# Substitutions in a minibinder against a Bartonella DUF2190 protein

The target was a DUF2190 domain-containing protein from Bartonella.

Target sequence: MSTMILIKSFRAAAEISPYCIVAARTDGMVATASGKGDKLLGTAGSCGAKAGEMLDVGQCGWGEVMCGGNISFGDCLTSDAKGHAIKAEVADRTIGIAMSDGSAGDVISFKIN

Starting minibinder: MDIDALAKAAAKAIENGDKRQAIKLIKQLIDAEKEEAKKASKKEKPQYEMIIKNLKQIIKMLEQE

Structure prediction before any mutation:
């Protein structure tokens, strides 16, 4: 069985900082996630996006995300209010599983769901 | 080797693209987490089970590459 890399592109509704978690809007655009209750799609890349730009979001494999708090290798990840990764609780929406330890301000790799 | 050291080594192996070493180290990490789970309180055991499940998912992804 081979691993497939899948990317979907979305239009950014506003400026998105690098490595932030992004969420779907009802109009089909994406914005920086505002919390674990948003429809989390994945992460922006190292360049982020300006308002109106197309943003590629990875759908499988692994990605990078900025931490909003302390993360351990193997934690499930969700979004804080700034679109940064925090440890998910049971029933939280998640973007994937951490593949390194990290603390607020670190960029870590994670396995995409 | 302790959990923190194994996690750091596994993360480094992943960063370096050394899938074989990463899988080896993550398997050791799973064993270490299982040992900690034996010492853990009844309240703490479910978090170890979740971490072990997650670590196995990372191995599965690495084996597919």
């Amino acid at each position: 069985m081979s691993t497939m890399i899948l990317i979907k592109s979305f239009r950014a509704a506003a400026e998105i900082s690098p490595y932030c978690i992004v969420a779907a809007r009802t109009d089909g655009m994406v914005a920086t996630a505002s919390g674990k209750g948003d429809k989390l799609l994945g992460t922006a890349g190292s360049c982020g996006a300006k308002a109106g730009e197309m943003l590629d979001v990875g759908q499988c494999g692994w990605g990078e995300v900025m931490c909003g708090g302390n993360i351990s290798f193997g934690d499930c990840l969700t979004s804080d209010a700034k679109g940064h990764a925090i440890k998910a609780e049971v029933a939280d929406r998640t973007i994937g599983i951490a593949m390194s330890d990290g603390s607020a301000g670190d960029v870590i790799s994670f396995k995409i769901n | 080797m302790d959990i923190d050291a194994l996690a750091k080594a596994a993360a480094k192996a992943i960063e370096n693209g050394d899938k074989r070493q990463a899988i080896k180290l993550i398997k050791q990490l799973i064993d270490a987490e299982k040992e900690e789970a034996k010492k853990a309180s009844k309240k703490e055991k479910p978090q170890y089970e979740m971490i072990i499940k997650n670590l196995k998912q990372i191995i599965k992804m690495l084996e597919q590459e």

All structures and binding outcomes here are computational predictions, and none has been measured.

## 1. Asn54→Thr

Asn54, on the binder's third helix, hydrogen-bonded to the backbone of target Gly74 and lay against target Ile97. With threonine there, predicted affinity decreased sharply, and the starting design remained the parent sequence. The variant could not be placed reliably on the target. Threonine is probably too short to make the same hydrogen bond, and its β-branch suits a helix poorly.

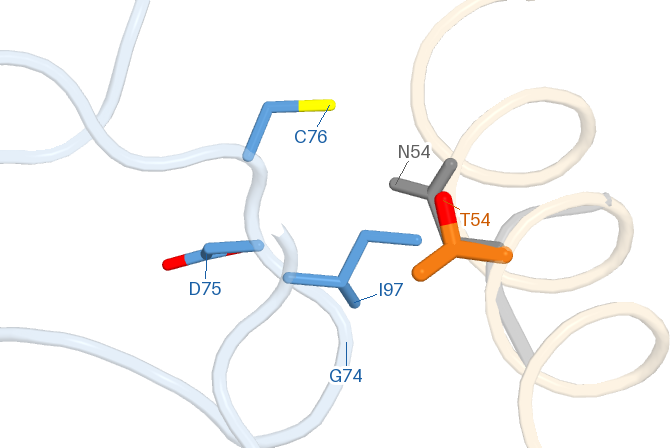
Asn54→Thr laid onto the parent's pose, with the old side chain gray, the new one orange, and target Gly74, Asp75, Cys76 and Ile97 blue. Each close-up shows one of several predicted models, with close polar atoms joined by dashes; the text counts only contacts that most of the models share.

## 2. Ala10→Gly/Ile26→Thr

Binder Ala10 on helix 1 and Ile26 on helix 2 both touched target Phe73. The pair was predicted to impair binding and was dropped. Thr26 still reached the ring, but Gly10 and binder Ala7 did not, while binder Met50 picked up target Val90. A thinner hydrophobic cover over Phe73 may explain the loss, though neither substitution was tested alone.

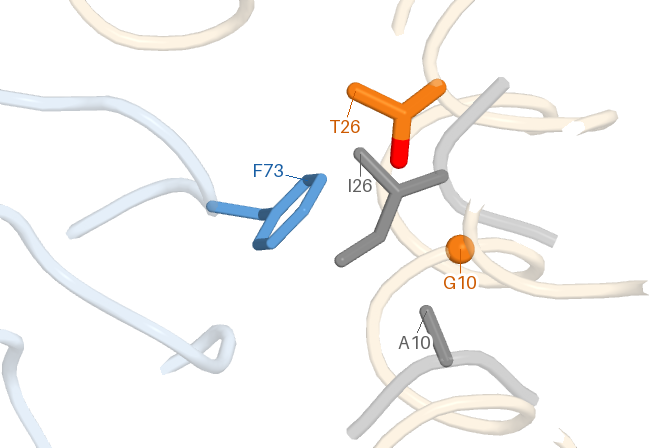
Ala10→Gly/Ile26→Thr beside target Phe73.

## 3. Gln57→Asn/Met61→Ile

On helix 3, Gln57 rested against target Ile97 and Lys111, and Met61 against target Gly61, Trp62, Met99 and Lys111. This variant ranked far worse than the parent sequence. No dependable binding mode emerged. Both replacements have less reach, so either might have left a gap over the target's strands.

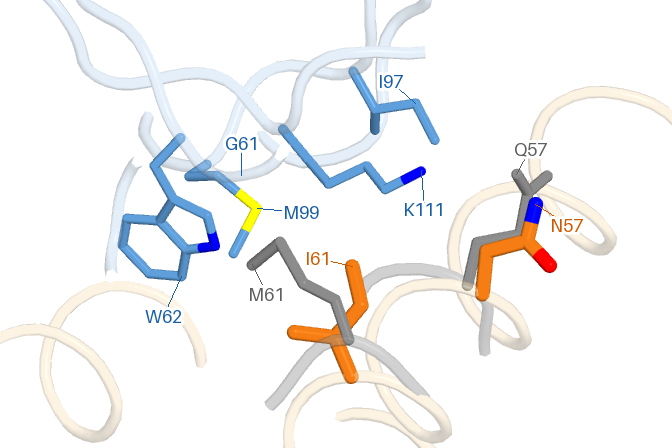
Gln57→Asn/Met61→Ile with target Gly61, Trp62, Ile97, Met99 and Lys111.

## 4. Lys60→Glu

Lys60, also on binder helix 3, made no consistent contact with the target. Reversing its charge left predicted affinity essentially unchanged, and lysine was retained. Glutamate stayed clear of the target too, which probably explains the tolerance.

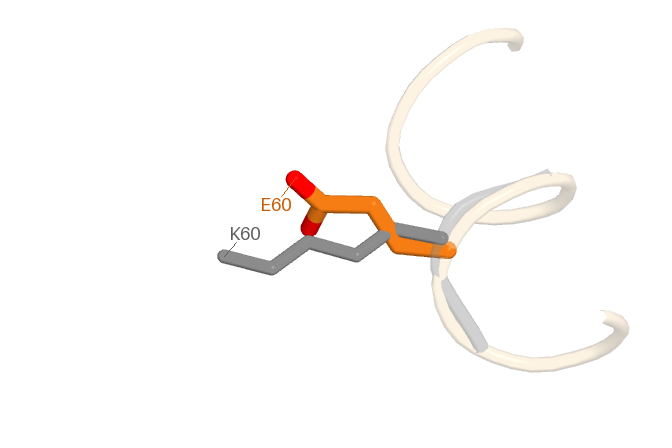
Lys60→Glu, with no target residue near enough to draw.

## 5. Leu55→Ala

Leu55 pressed on target Phe73 from helix 3. The alanine variant was expected to be a much weaker binder. Its position on the target became uncertain, plausibly because a methyl group cannot stand in for leucine as one wall of the pocket around the ring.

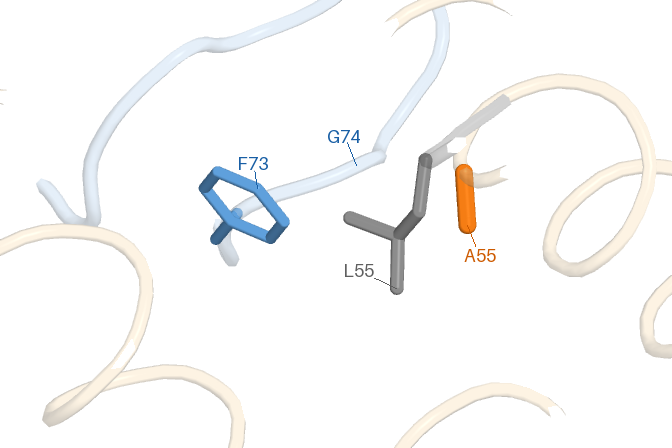
Leu55→Ala next to target Phe73 and Gly74.

## 6. Met61→Asp

Binder Met61 lay across target Gly61, Trp62, Met99 and Lys111. Aspartate was predicted to impair binding severely, and no convincing complex formed. Stripping water from a short carboxylate on this largely nonpolar patch probably cost more than the nearby lysine could repay.

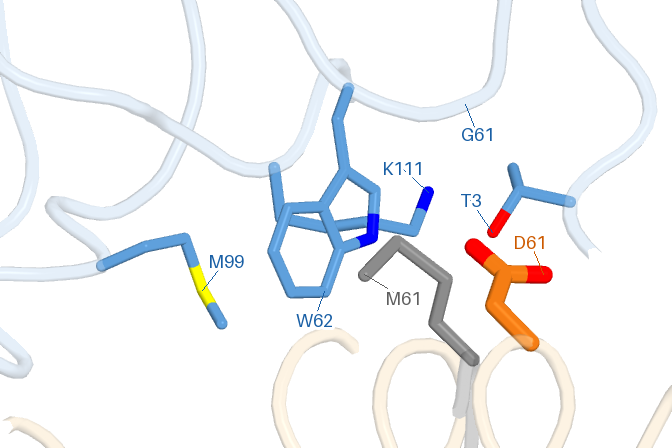
Met61→Asp among target Thr3, Gly61, Trp62, Met99 and Lys111.

## 7. Ala11→Phe/Ile14→Phe

On helix 1, Ala11 touched target Phe73 and Ser100, while Ile14 touched target Trp62, Phe73 and Met99. Predicted affinity decreased steeply with the two phenylalanines. The binder had no well-defined placement, suggesting that one or both rings overfilled an already close fit.

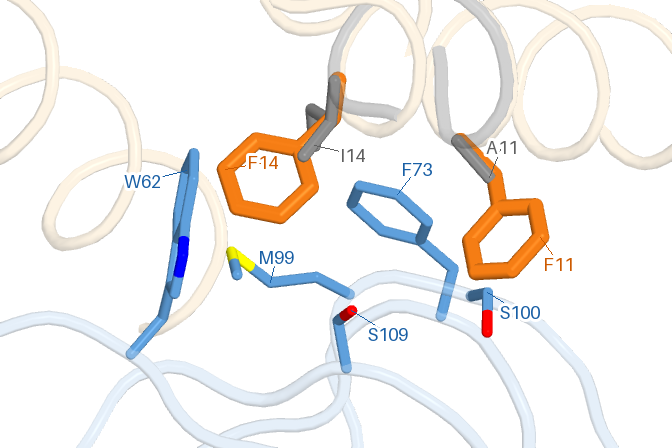
Ala11→Phe/Ile14→Phe laid onto the parent's pose, with target Trp62, Phe73, Met99, Ser100 and Ser109.

## 8. Leu62→Ala

Binder Leu62, late in helix 3, only grazed target Trp62. Shortening it was expected to hurt greatly, and the docking became unreliable. So slight a contact does not explain the result; the leucine may instead support the binder's own helical bundle.

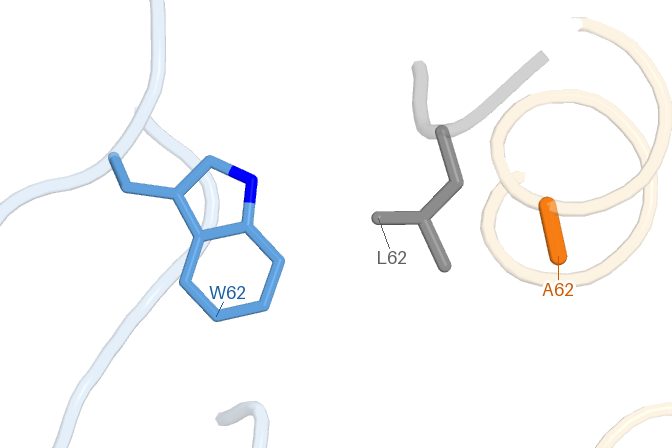
Binder Leu62→Ala near target Trp62.

## 9. Ile26→Tyr

Ile26 met target Phe73 from helix 2. Tyrosine ranked far worse, yielding no trustworthy arrangement of the two chains. Its large ring may have taken up space needed by Phe73 or by the neighbouring binder helices.

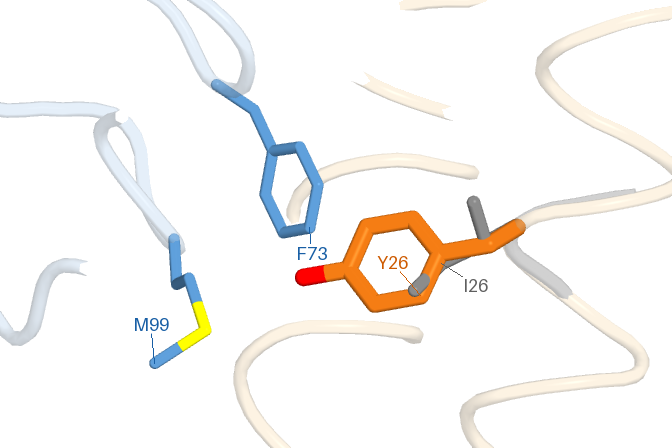
Ile26→Tyr laid onto the parent's pose, with target Phe73 and Met99.

## 10. Ile58→Phe/Gln64→Thr

On helix 3, Ile58 sat among target Phe73, Ile97, Met99 and Lys111, whereas Gln64 just brushed target Met1 and Ser2. Together the substitutions were predicted to impair binding greatly. The complex was left poorly defined. Crowding at the central position 58 seems the likelier cause, but the threonine may have contributed.

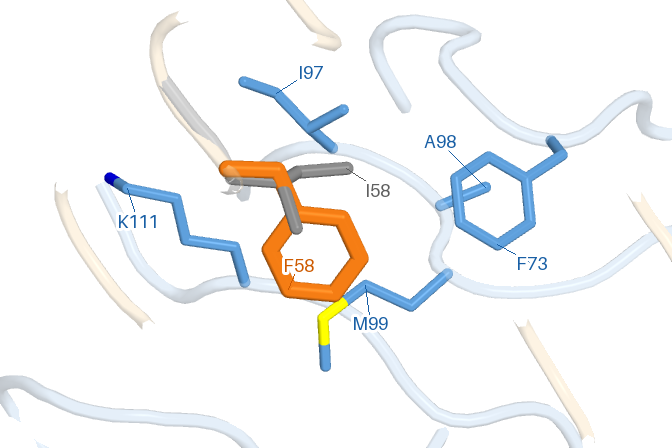
Ile58→Phe laid onto the parent's pose, with target Phe73, Ile97, Ala98, Met99 and Lys111.

## 11. Leu29→Trp

Leu29 was another helix 2 contact for target Phe73. With tryptophan, the design was expected to be a far weaker binder, so the starting sequence remained the parent. No credible docking was found, probably because the indole was too large for the space beside the target's ring.

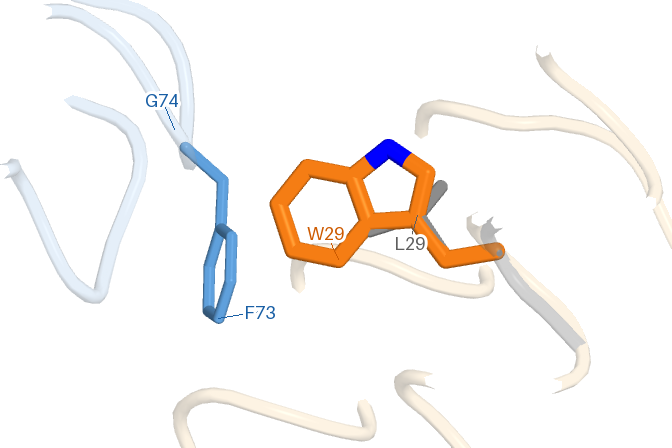
Leu29→Trp laid onto the parent's pose, with target Phe73 and Gly74.

## 12. Glu15→Gln/Glu33→Tyr

Neither Glu15 on binder helix 1 nor Glu33 on helix 2 had a lasting target contact. Predicted affinity increased, and this variant became the parent sequence. The new residues did not engage the target either, so contacts offer no explanation. Removing two negative charges might have improved the overall electrostatics or the binder's fold, but neither substitution can be credited individually.

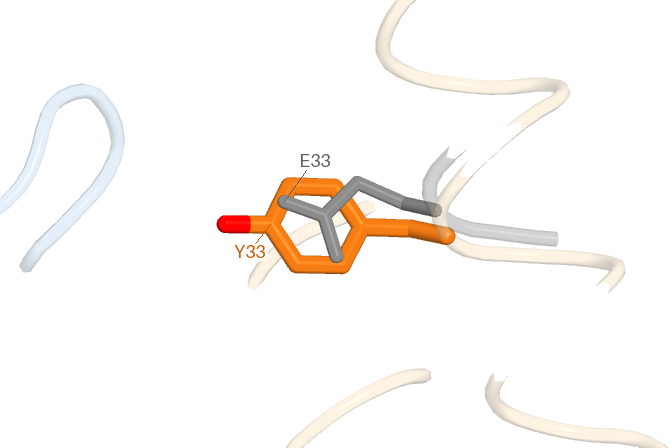
Glu33→Tyr, with no target residue close enough to show.

## 13. Leu55→Asn

In the new parent sequence, binder Leu55 still leaned on target Phe73. Asparagine was expected to hurt badly and was not kept. As with alanine, the binder could not be positioned with confidence. Asparagine is closer to leucine in size but polar, so the two variants together suggest a need for nonpolar bulk.

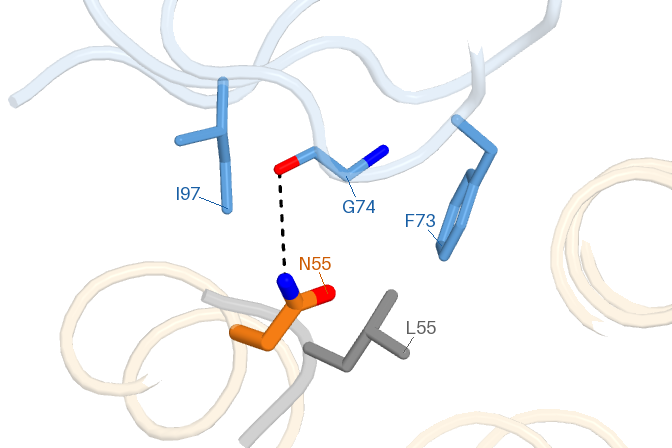
Leu55→Asn with target Phe73, Gly74 and Ile97.

## 14. Ile51→Lys

Ile51, on helix 3, made only glancing contact with target Phe73, Gly74 and Asp75. Lysine was predicted to improve binding and was carried forward. It lay along Gly74 and formed a salt bridge with Asp75. Its long, flexible chain probably suited this rim position by delivering a positive charge to a carboxylate that isoleucine could not pair with.

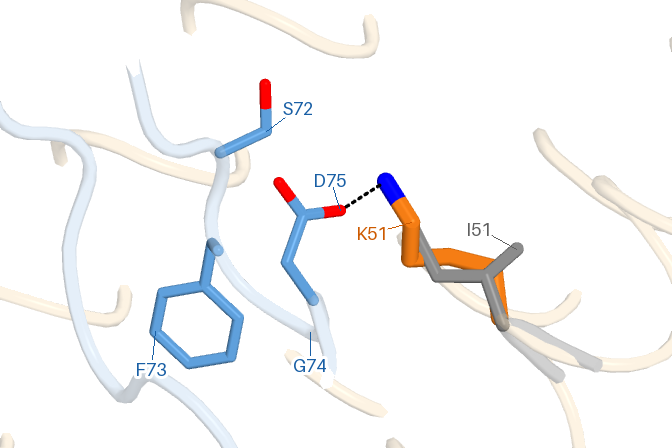
Ile51→Lys beside target Ser72, Phe73, Gly74 and Asp75.

## 15. Asp4→Trp

Asp4 on helix 1 had started out near the like charge of target Asp101, but had no persistent contact in the current parent sequence. The tryptophan variant ranked about the same and was set aside. The indole merely skimmed Asp101, suggesting little repulsion to relieve and little surface to gain.

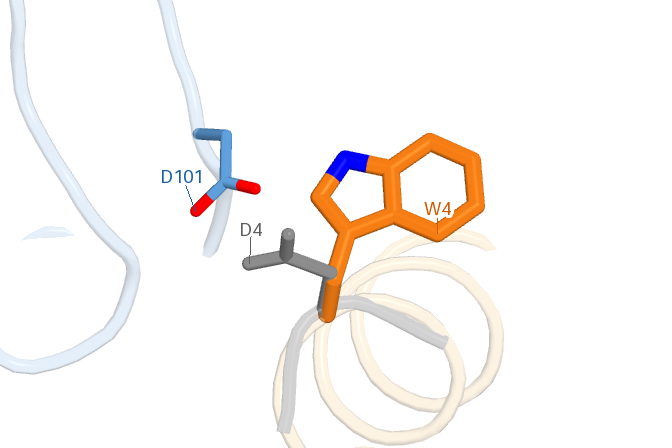
Asp4→Trp near target Asp101.

## 16. Met61→Leu

Binder Met61 still covered target Gly61, Trp62, Met99 and Lys111. Predicted affinity held roughly level with leucine, and methionine stayed. Leucine kept the same partners. Set against aspartate, this suggests that the site needs a suitably shaped hydrophobic side chain, with no special role for sulfur. Isoleucine remains uncertain, having appeared only alongside Gln57→Asn.

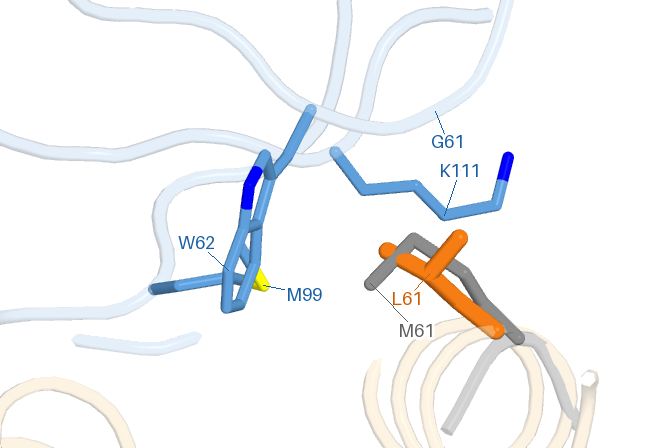
Met61→Leu against target Gly61, Trp62, Met99 and Lys111.

## 17. Asn54→Leu

Binder Asn54 retained its hydrogen bond to the target's Gly74 backbone and its contact with Ile97. The leucine variant was expected to be a weaker binder and was discarded.

The binder shifted, putting Leu54 against target Gly96, Ile97, Lys111 and Asn113. Binder Gln47 gained a contact with target Cys76 and a hydrogen bond to the backbone of target Glu89, and binder Met50 reached target Thr94. On helix 1, however, Ala11 lost target Ser100, and Ile14 lost target Trp62 and Met99. Taken with the threonine result, this suggests that asparagine's hydrogen bond helps align the whole interface.

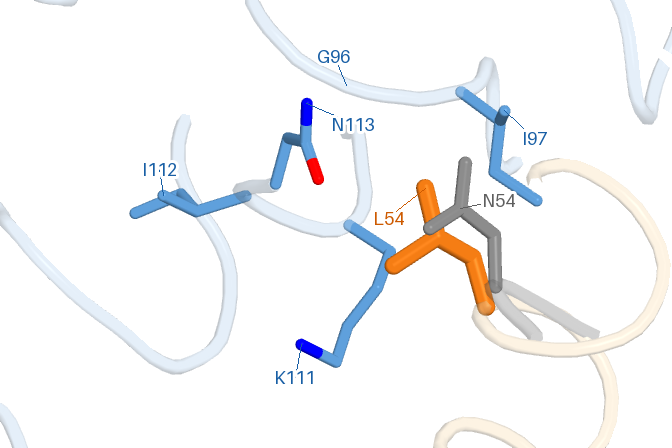
Asn54→Leu with the parent laid onto the new pose, showing target Gly96, Ile97, Lys111, Ile112 and Asn113.

## 18. Glu65→Gln

Glu65, in the loop at the binder's C terminus, had no stable contact with the target. Glutamine was expected to help and was adopted. It touched target Trp62 only faintly, too little to account for the gain. Losing a negative charge may have mattered, although removing one at binder position 4 had made no clear difference.

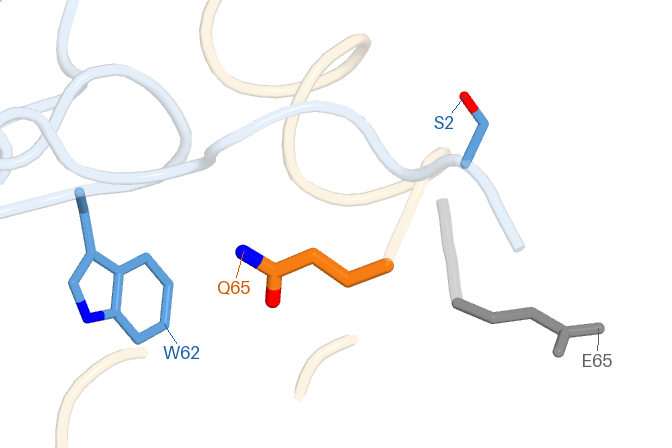
Glu65→Gln near target Ser2 and Trp62.

## The resulting design and what the target wants

The best design carried Glu15→Gln/Glu33→Tyr/Ile51→Lys/Glu65→Gln. It ranked far better than the start, and its interface was predicted with confidence.

Final sequence: MDIDALAKAAAKAIQNGDKRQAIKLIKQLIDAYKEEAKKASKKEKPQYEMKIKNLKQIIKMLEQQ

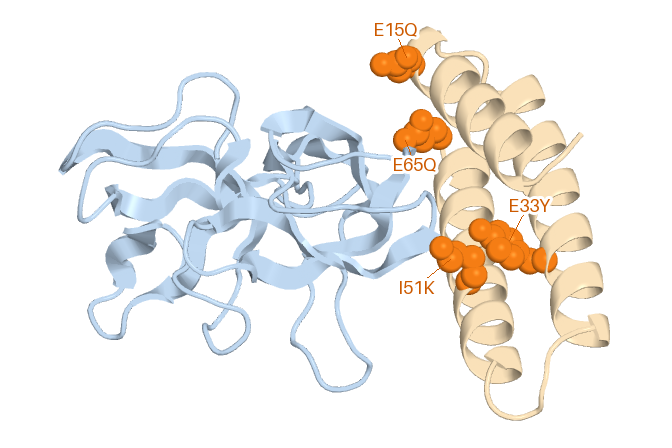
The final complex, with the target pale blue, the binder pale orange and side chains that differ from the start as orange spheres.

The predictions favor a snug aliphatic pocket around target Phe73, built from binder Ala7, Ala10, Ala11, Ile14, Ile26, Leu29, Leu55 and Ile58. Beside it, binder Gln57, Ile58 and Met61 covered the strand surface formed by target Trp62, Ile97, Met99 and Lys111. Either methionine or leucine suited binder position 61, and leucine was strongly preferred to alanine at 62.

At the rim, the predictions favor specific polar partners: asparagine at 54 for the backbone of target Gly74, and lysine at 51 for target Asp75. In the final model, that lysine also hydrogen-bonded to the backbone of target Phe73. Replacing some peripheral glutamates with neutral residues may help, though the reason is unclear.

The predictions argue against putting aromatic bulk into the pocket, shrinking its lining or making it polar, placing an acid at binder position 61, or trading the Asn54 hydrogen bond for hydrophobic contact.